# Editing a Nanobody Against a Bacterial DUF2442 Domain

The nanobody covered a patch of a bacterial DUF2442 domain-containing protein made up mostly of β-strands, bordered by a short loop and the C-terminal tail. The strands offered aromatic and aliphatic side chains for packing, interspersed with polar groups available for hydrogen bonding.

Target sequence: MNPRVKFVNPTNNYQLMLEFTNGEWGVYDCKHLLNDGAYQAWRDIDYFRQVTVADGTLKWPQQQTINPDTLYLDSHKQ

Starting nanobody sequence: QVKLEESGGGLVQAGGSLRLSCAASERLSSRSAVAWFRQAPGAEREFVAVISWGNGITYYADSVKGRFTISRDNAKVTVYLQMNNLKREDTAVYFCAVQLSPRNPLDPEKYDYWGQGTQVTVSS

Residues are numbered sequentially along each chain, not by an antibody convention. All structures and outcomes described here were predicted by computation, and none was measured.

At the start, the binder's second and third complementarity-determining regions (CDR2 and CDR3) lay around the target's Trp25 and Met17, while framework residue Asp62 formed a salt bridge with the target's Arg49. Each design was made from, and compared with, the current lead, initially the starting nanobody.

## 1. Leucine 106 to tyrosine

Leu106, in CDR3, packed against the target's Phe7, Asn9 and Met17. With tyrosine in its place, predicted binding weakened greatly relative to the current lead. No reliable binding arrangement emerged, perhaps because the rigid ring was too large for the space leucine had filled.

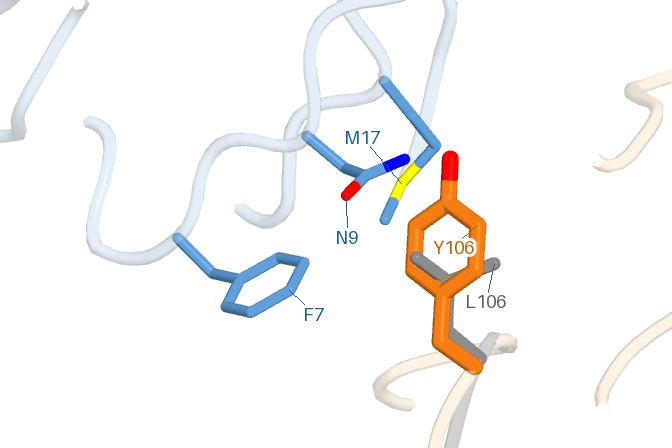
Leucine 106 to tyrosine, overlaid on the earlier pose near Phe7, Asn9 and Met17, with the old side chain gray, the new one orange and target residues blue. Each close-up shows one of several predicted models, with close polar atoms joined by dashes; only those that persist from model to model count as bonds in the text.

## 2. Alanine 33 to serine

Ala33, in CDR1, only grazed the target's Trp25. Serine rendered the binder far less potent in the prediction. The nanobody adopted a different pose, in which Ser33 had no consistent target contact. The contacts did not explain so large an effect from one hydroxyl.

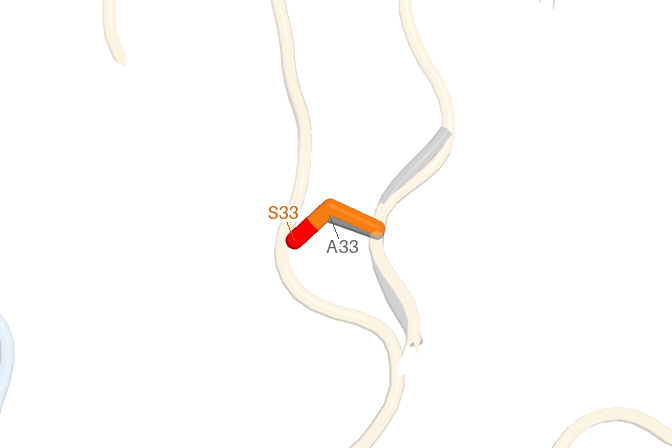
Alanine 33 to serine, with the earlier binder overlaid on the new pose and no target residue near enough to draw.

## 3. Tyrosine 59 to leucine

Tyr59, in CDR2, hydrogen-bonded to the side chain and backbone of the target's Asn9 and packed against Thr11, Met17 and Val27. The binder with leucine was a much weaker predicted hit than the current lead. Leu59 reached only Met17, and the binder's Lys65 lost its hydrogen bond to the target's Gln15. Leucine probably covered too little of this surface.

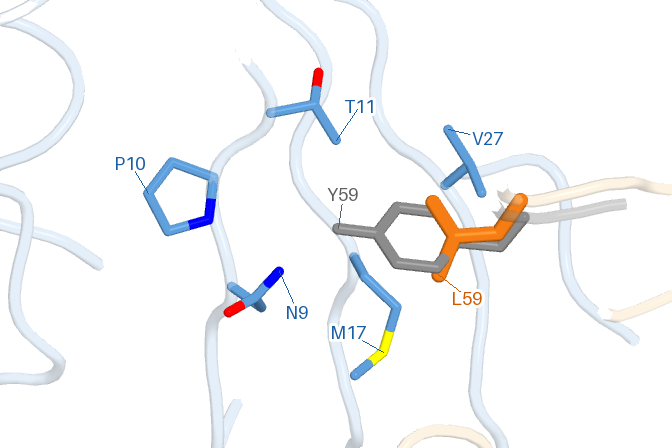
Tyrosine 59 to leucine, beside the target's Asn9, Thr11, Met17 and Val27.

## 4. Arginine 103 to tyrosine

Arg103, in CDR3, made glancing contact with the target's Glu19, Gly23 and Trp25. After the edit to tyrosine, modelled binding was sharply reduced, and the complex could not be placed with confidence. Losing a positive charge near Glu19 may have mattered, although such faint contacts left the cause uncertain.

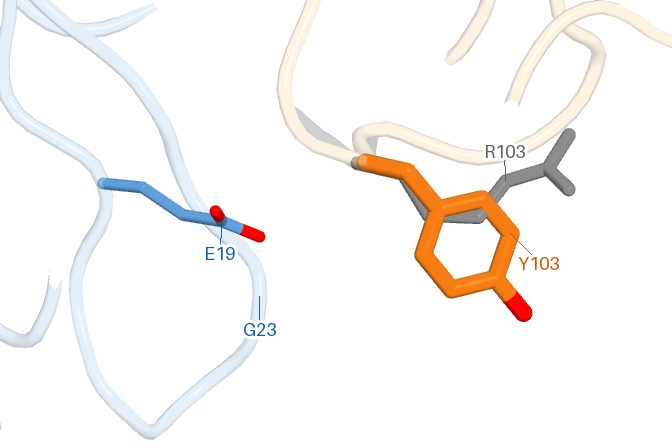
Arginine 103 to tyrosine, near the target's Glu19 and Gly23.

## 5. Glutamine 99 to aspartate and asparagine 104 to glycine

In CDR3, Gln99 hydrogen-bonded to the target's Trp25, while Asn104 packed against Phe7 and Glu19 and bonded to Glu19 through its own backbone. For the aspartate–glycine variant, predicted affinity fell steeply. Its pose was unresolved. Aspartate brought a charge near an aromatic surface and glycine may have loosened the loop, but their effects could not be separated.

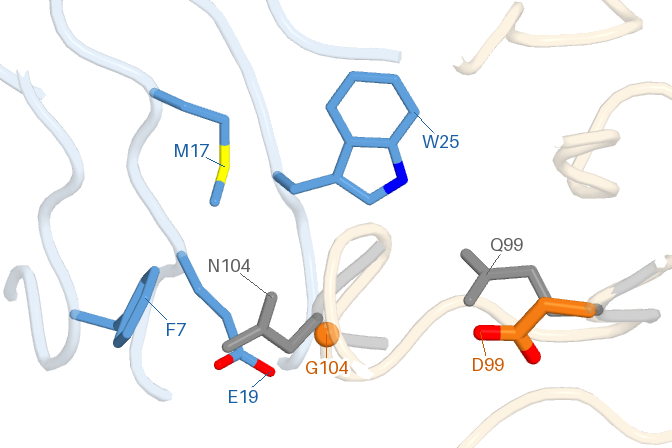
Glutamine 99 to aspartate and asparagine 104 to glycine, overlaid on the earlier pose near the target's Phe7, Met17, Glu19 and Trp25.

## 6. Arginine 31 to glycine and serine 52 to glutamate

Arg31, in CDR1, brushed the target's Gln78, and Ser52, in CDR2, packed against Trp25 and Gln78. With glycine and glutamate together, predicted binding weakened markedly, and no dependable complex was obtained. A long, charged glutamate may have fitted poorly against Trp25, though the loss of arginine could also have contributed.

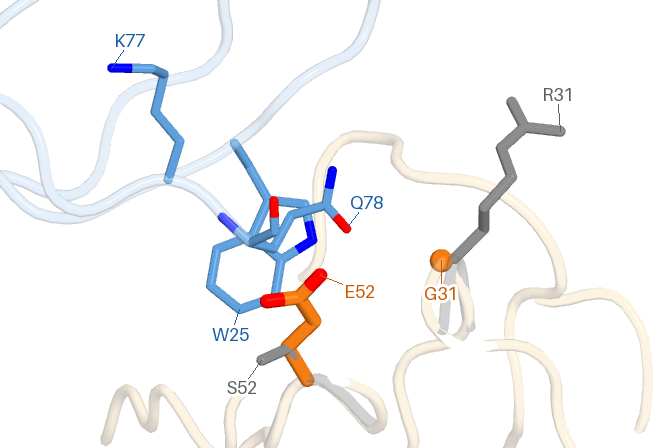
Arginine 31 to glycine and serine 52 to glutamate, overlaid on the earlier pose near the target's Trp25, Lys77 and Gln78.

## 7. Leucine 106 to phenylalanine

Leu106 still lay against the target's Phe7, Asn9 and Met17. Phenylalanine was predicted to make the binder far less potent, and its placement was uncertain. Since rings with and without a hydroxyl fared alike, aromatic bulk or shape was the likelier problem than polarity.

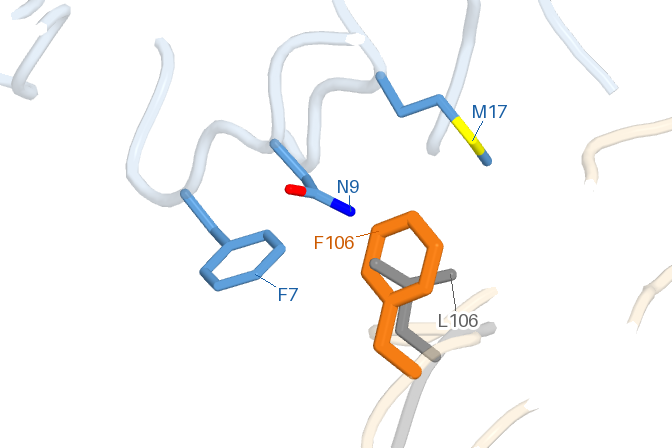
Leucine 106 to phenylalanine, beside the target's Phe7, Asn9 and Met17.

## 8. Proline 102 to methionine

Pro102, in CDR3, rested on the target's Gln78. The methionine variant was a far weaker predicted hit than the current lead and had no well-defined pose. Proline restricts backbone rotation, so it may have helped hold CDR3 in a suitable shape.

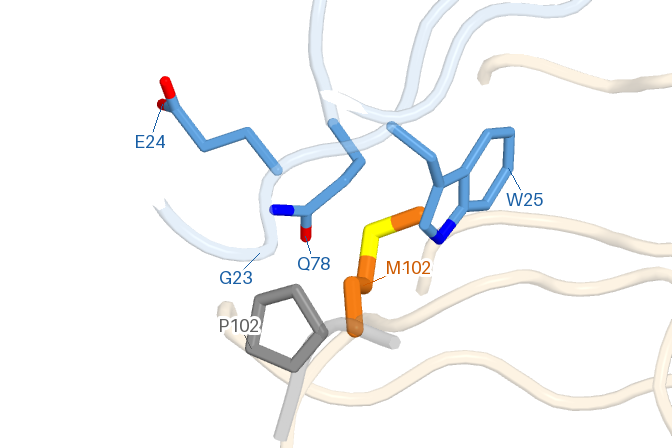
Proline 102 to methionine, overlaid on the earlier pose near the target's Gly23, Glu24, Trp25 and Gln78.

## 9. Tyrosine 59 to phenylalanine

This edit removed only the hydroxyl from Tyr59, which bonded to the target's Asn9 and lay on Thr11, Met17 and Val27. Predicted binding improved, and the design became the current lead.

Phe59 kept all three packing partners, and the binder's Ile57 gained contact with the target's Trp25. The bonds to Asn9 disappeared, as did that between the binder's Lys65 and the target's Gln15. Leucine had lost these bonds too, so the ring appeared to be what mattered. A hydroxyl must shed water to enter an interface, and its new bonds may not repay that cost.

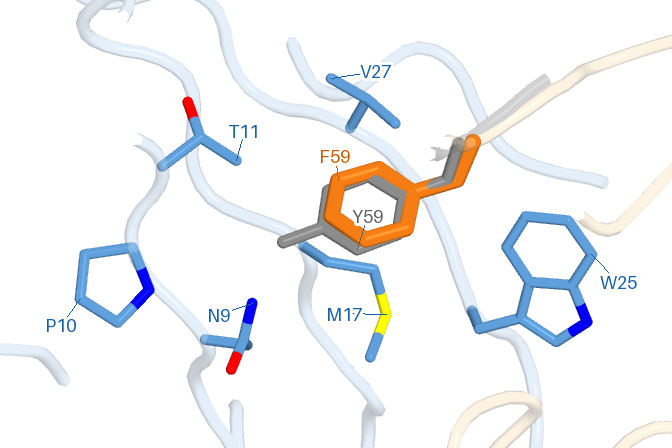
Tyrosine 59 to phenylalanine, beside the target's Asn9, Thr11, Met17, Trp25 and Val27.

## 10. Asparagine 55 to alanine and isoleucine 57 to leucine

In CDR2, Asn55 hydrogen-bonded to the backbone of the target's Lys77 and touched Gln78, while Ile57 packed against Trp25 and Gln78. For the alanine–leucine variant, predicted affinity rose, and both edits were carried forward.

Ala55 merely skimmed the target's Lys77 and Gln78, but Leu57 contacted Trp25, Gly26, Val27, His76, Lys77 and Gln78. Branching farther from the backbone than isoleucine, leucine may have fitted better between strand and tail, although neither edit was tested alone.

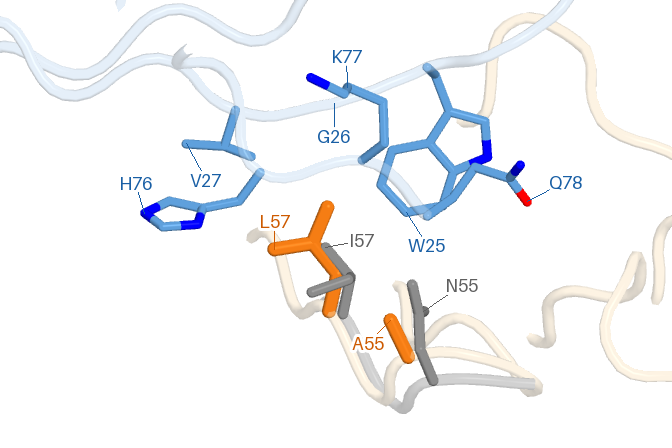
Asparagine 55 to alanine and isoleucine 57 to leucine, beside the target's Trp25 to Val27 and His76 to Gln78.

## 11. Alanine 33 to isoleucine

Ala33 remained in light contact with the target's Trp25. With isoleucine there, predicted binding weakened greatly relative to the current lead. No trustworthy pose was found, suggesting too little room for a branched side chain.

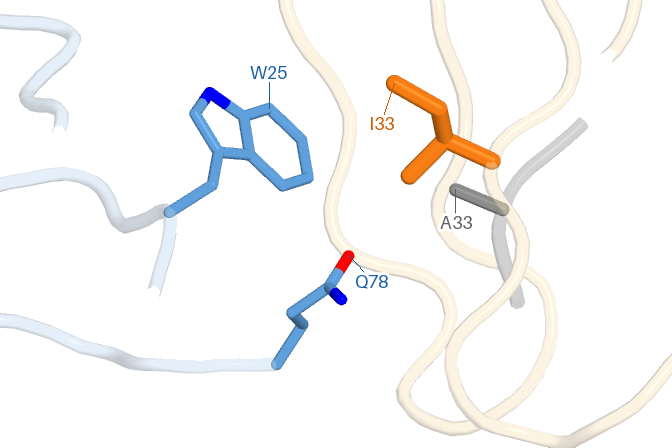
Alanine 33 to isoleucine, near the target's Trp25 and Gln78.

## 12. Leucine 57 to aspartate and proline 105 to arginine

Leu57 bridged the target's Trp25 strand and tail, and Pro105, in CDR3, packed against Met17 and Trp25. Aspartate and arginine together rendered the binder far less potent in the model, with no settled orientation. Both placed charges on largely nonpolar surface, so either could have been responsible.

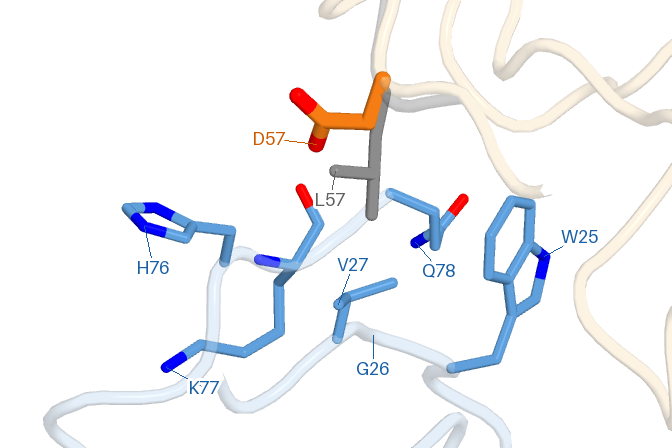
Leucine 57 to aspartate, overlaid on the earlier pose near the target's Trp25 to Val27 and His76 to Gln78.

## 13. Phenylalanine 59 to tyrosine and asparagine 104 to glycine

Phe59 covered the target's Thr11, Met17 and Val27, while Asn104 touched Phe7 and made a backbone hydrogen bond to Glu19. The binder with tyrosine and glycine was a much weaker predicted hit than the current lead.

Tyr59 restored the bonds to the target's Asn9, but Gly104 scarcely reached Glu19. The binder's Ser52 and Gln99 also lost their packing and hydrogen bond, respectively, with Trp25. Tyrosine had already trailed phenylalanine, and glycine may have added to the loss by relaxing CDR3.

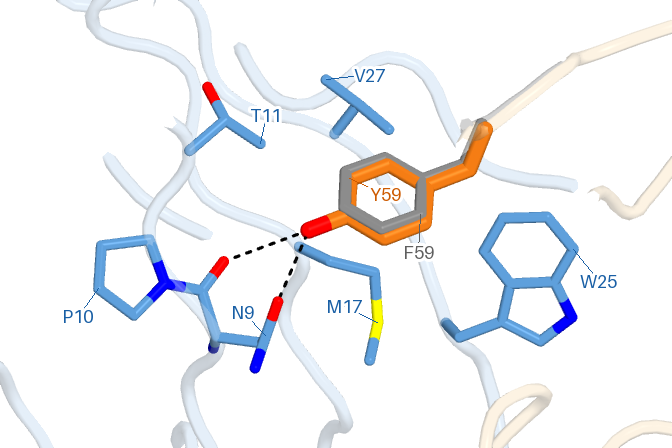
Phenylalanine 59 to tyrosine, beside the target's Asn9, Thr11, Met17, Trp25 and Val27.

## 14. Alanine 33 to serine and proline 108 to leucine

Ala33 grazed the target's Trp25, and Pro108, in CDR3, had no persistent target contact. After the edits to serine and leucine, computed binding improved, making this design the current lead.

Ser33 hydrogen-bonded to the target's Trp25, while the binder's Gln99 lost its bond to that residue and Ser52 stopped packing on it. Leu108 had no lasting target contact either, but the binder's Arg103 gained a backbone-to-backbone bond with the target's Gly23. Serine alone had fared badly in design 2, so any benefit probably depended on Leu108 reshaping CDR3, on the intervening CDR2 edits, or on both.

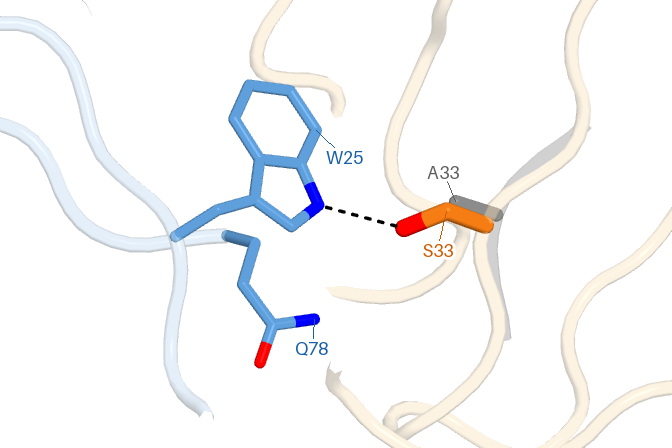
Alanine 33 to serine, near the target's Trp25 and Gln78.

## 15. Phenylalanine 59 to leucine

Phe59 continued to span the target's Thr11, Met17 and Val27. For the leucine variant, predicted affinity fell. Leu59 again reached only Met17. Elsewhere, the binder's Arg103 lost its bond to the target's Gly23, and Leu106 left Phe7, suggesting that the ring also helped seat CDR3.

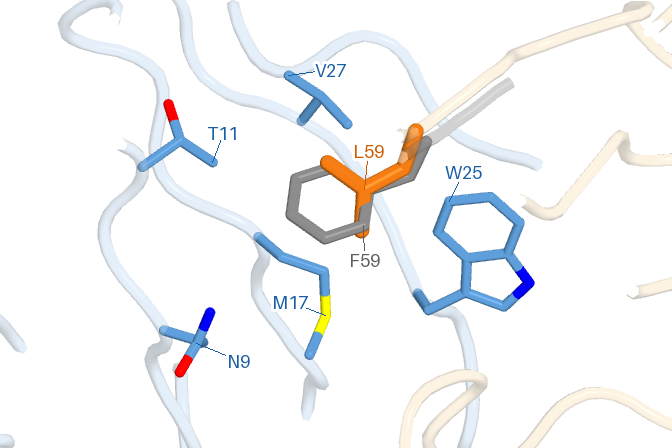
Phenylalanine 59 to leucine, beside the target's Thr11, Met17, Trp25 and Val27.

## 16. Glutamine 99 to valine

Gln99 by now only brushed the target's Trp25. With valine, predicted binding was essentially unchanged, and the current lead was retained. Val99 made no regular target contact, while the binder's Asn104 gained packing against the target's Glu19. Glutamine apparently contributed little once Ser33 supplied the bond to Trp25.

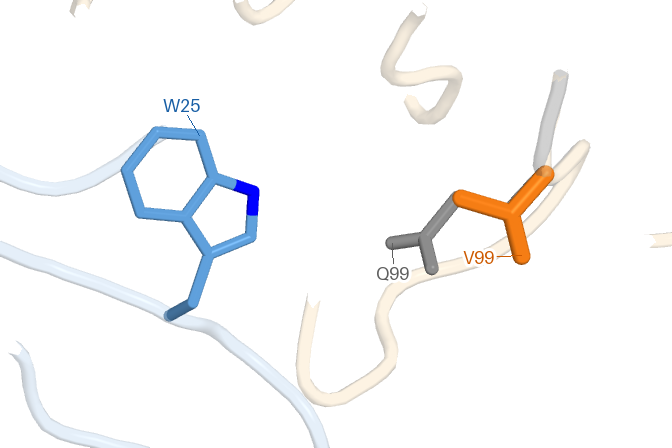
Glutamine 99 to valine, near the target's Trp25.

## 17. Valine 50 to methionine

Val50, in CDR2, packed directly against the target's Trp25. Methionine was predicted to leave the binder far less potent, and no convincing complex resulted. Although also hydrophobic, the longer side chain probably crowded the tryptophan.

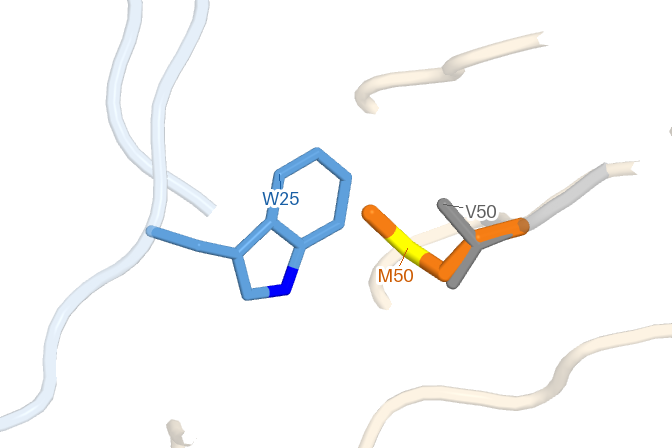
Valine 50 to methionine, overlaid on the earlier pose near the target's Trp25.

## What the target favored

Design 14 was the best overall, with a confidently modelled interface and predicted binding far better than at the start. It carried five edits: alanine 33 to serine, asparagine 55 to alanine, isoleucine 57 to leucine, tyrosine 59 to phenylalanine and proline 108 to leucine.

Final nanobody sequence: QVKLEESGGGLVQAGGSLRLSCAASERLSSRSSVAWFRQAPGAEREFVAVISWGAGLTFYADSVKGRFTISRDNAKVTVYLQMNNLKREDTAVYFCAVQLSPRNPLDLEKYDYWGQGTQVTVSS

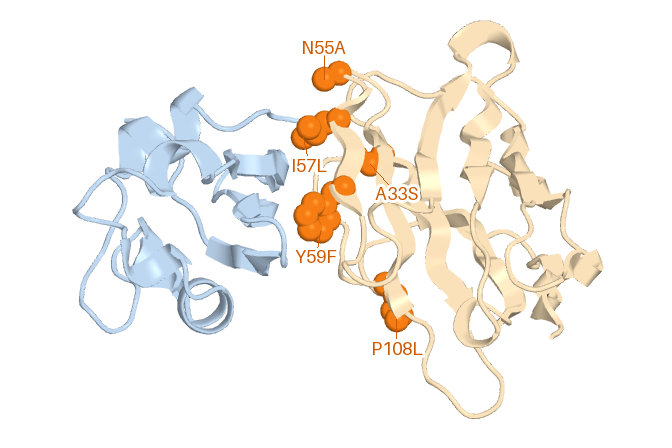
The final complex, with the target pale blue, the binder pale orange and the side chains that differ from the start as orange spheres.

The predictions favored close, mostly nonpolar packing around the target's Trp25 and Met17. On the binder, this meant a compact valine at 50, leucine at 57 between strand and tail, phenylalanine at 59 across the target's Thr11, Met17 and Val27, proline at 105, and leucine at 106 against the target's Phe7. A small serine at 33 could bond to Trp25, but was favored only alongside the other retained edits.

The favored design also kept Pro102, Arg103 and Asn104 in CDR3, the latter two making backbone bonds to the target's Gly23 and Glu19. The binder's Asp62 retained its salt bridge to the target's Arg49, though its importance was untested, and position 99 tolerated valine.

The predictions argued against extra bulk at binder positions 33, 50 and 106, losing the ring at 59, methionine at 102 and tyrosine at 103. Designs with new charges at 52, 57, 99 or 105, or glycine at 104, were also disfavored, although those edits were seen only in pairs.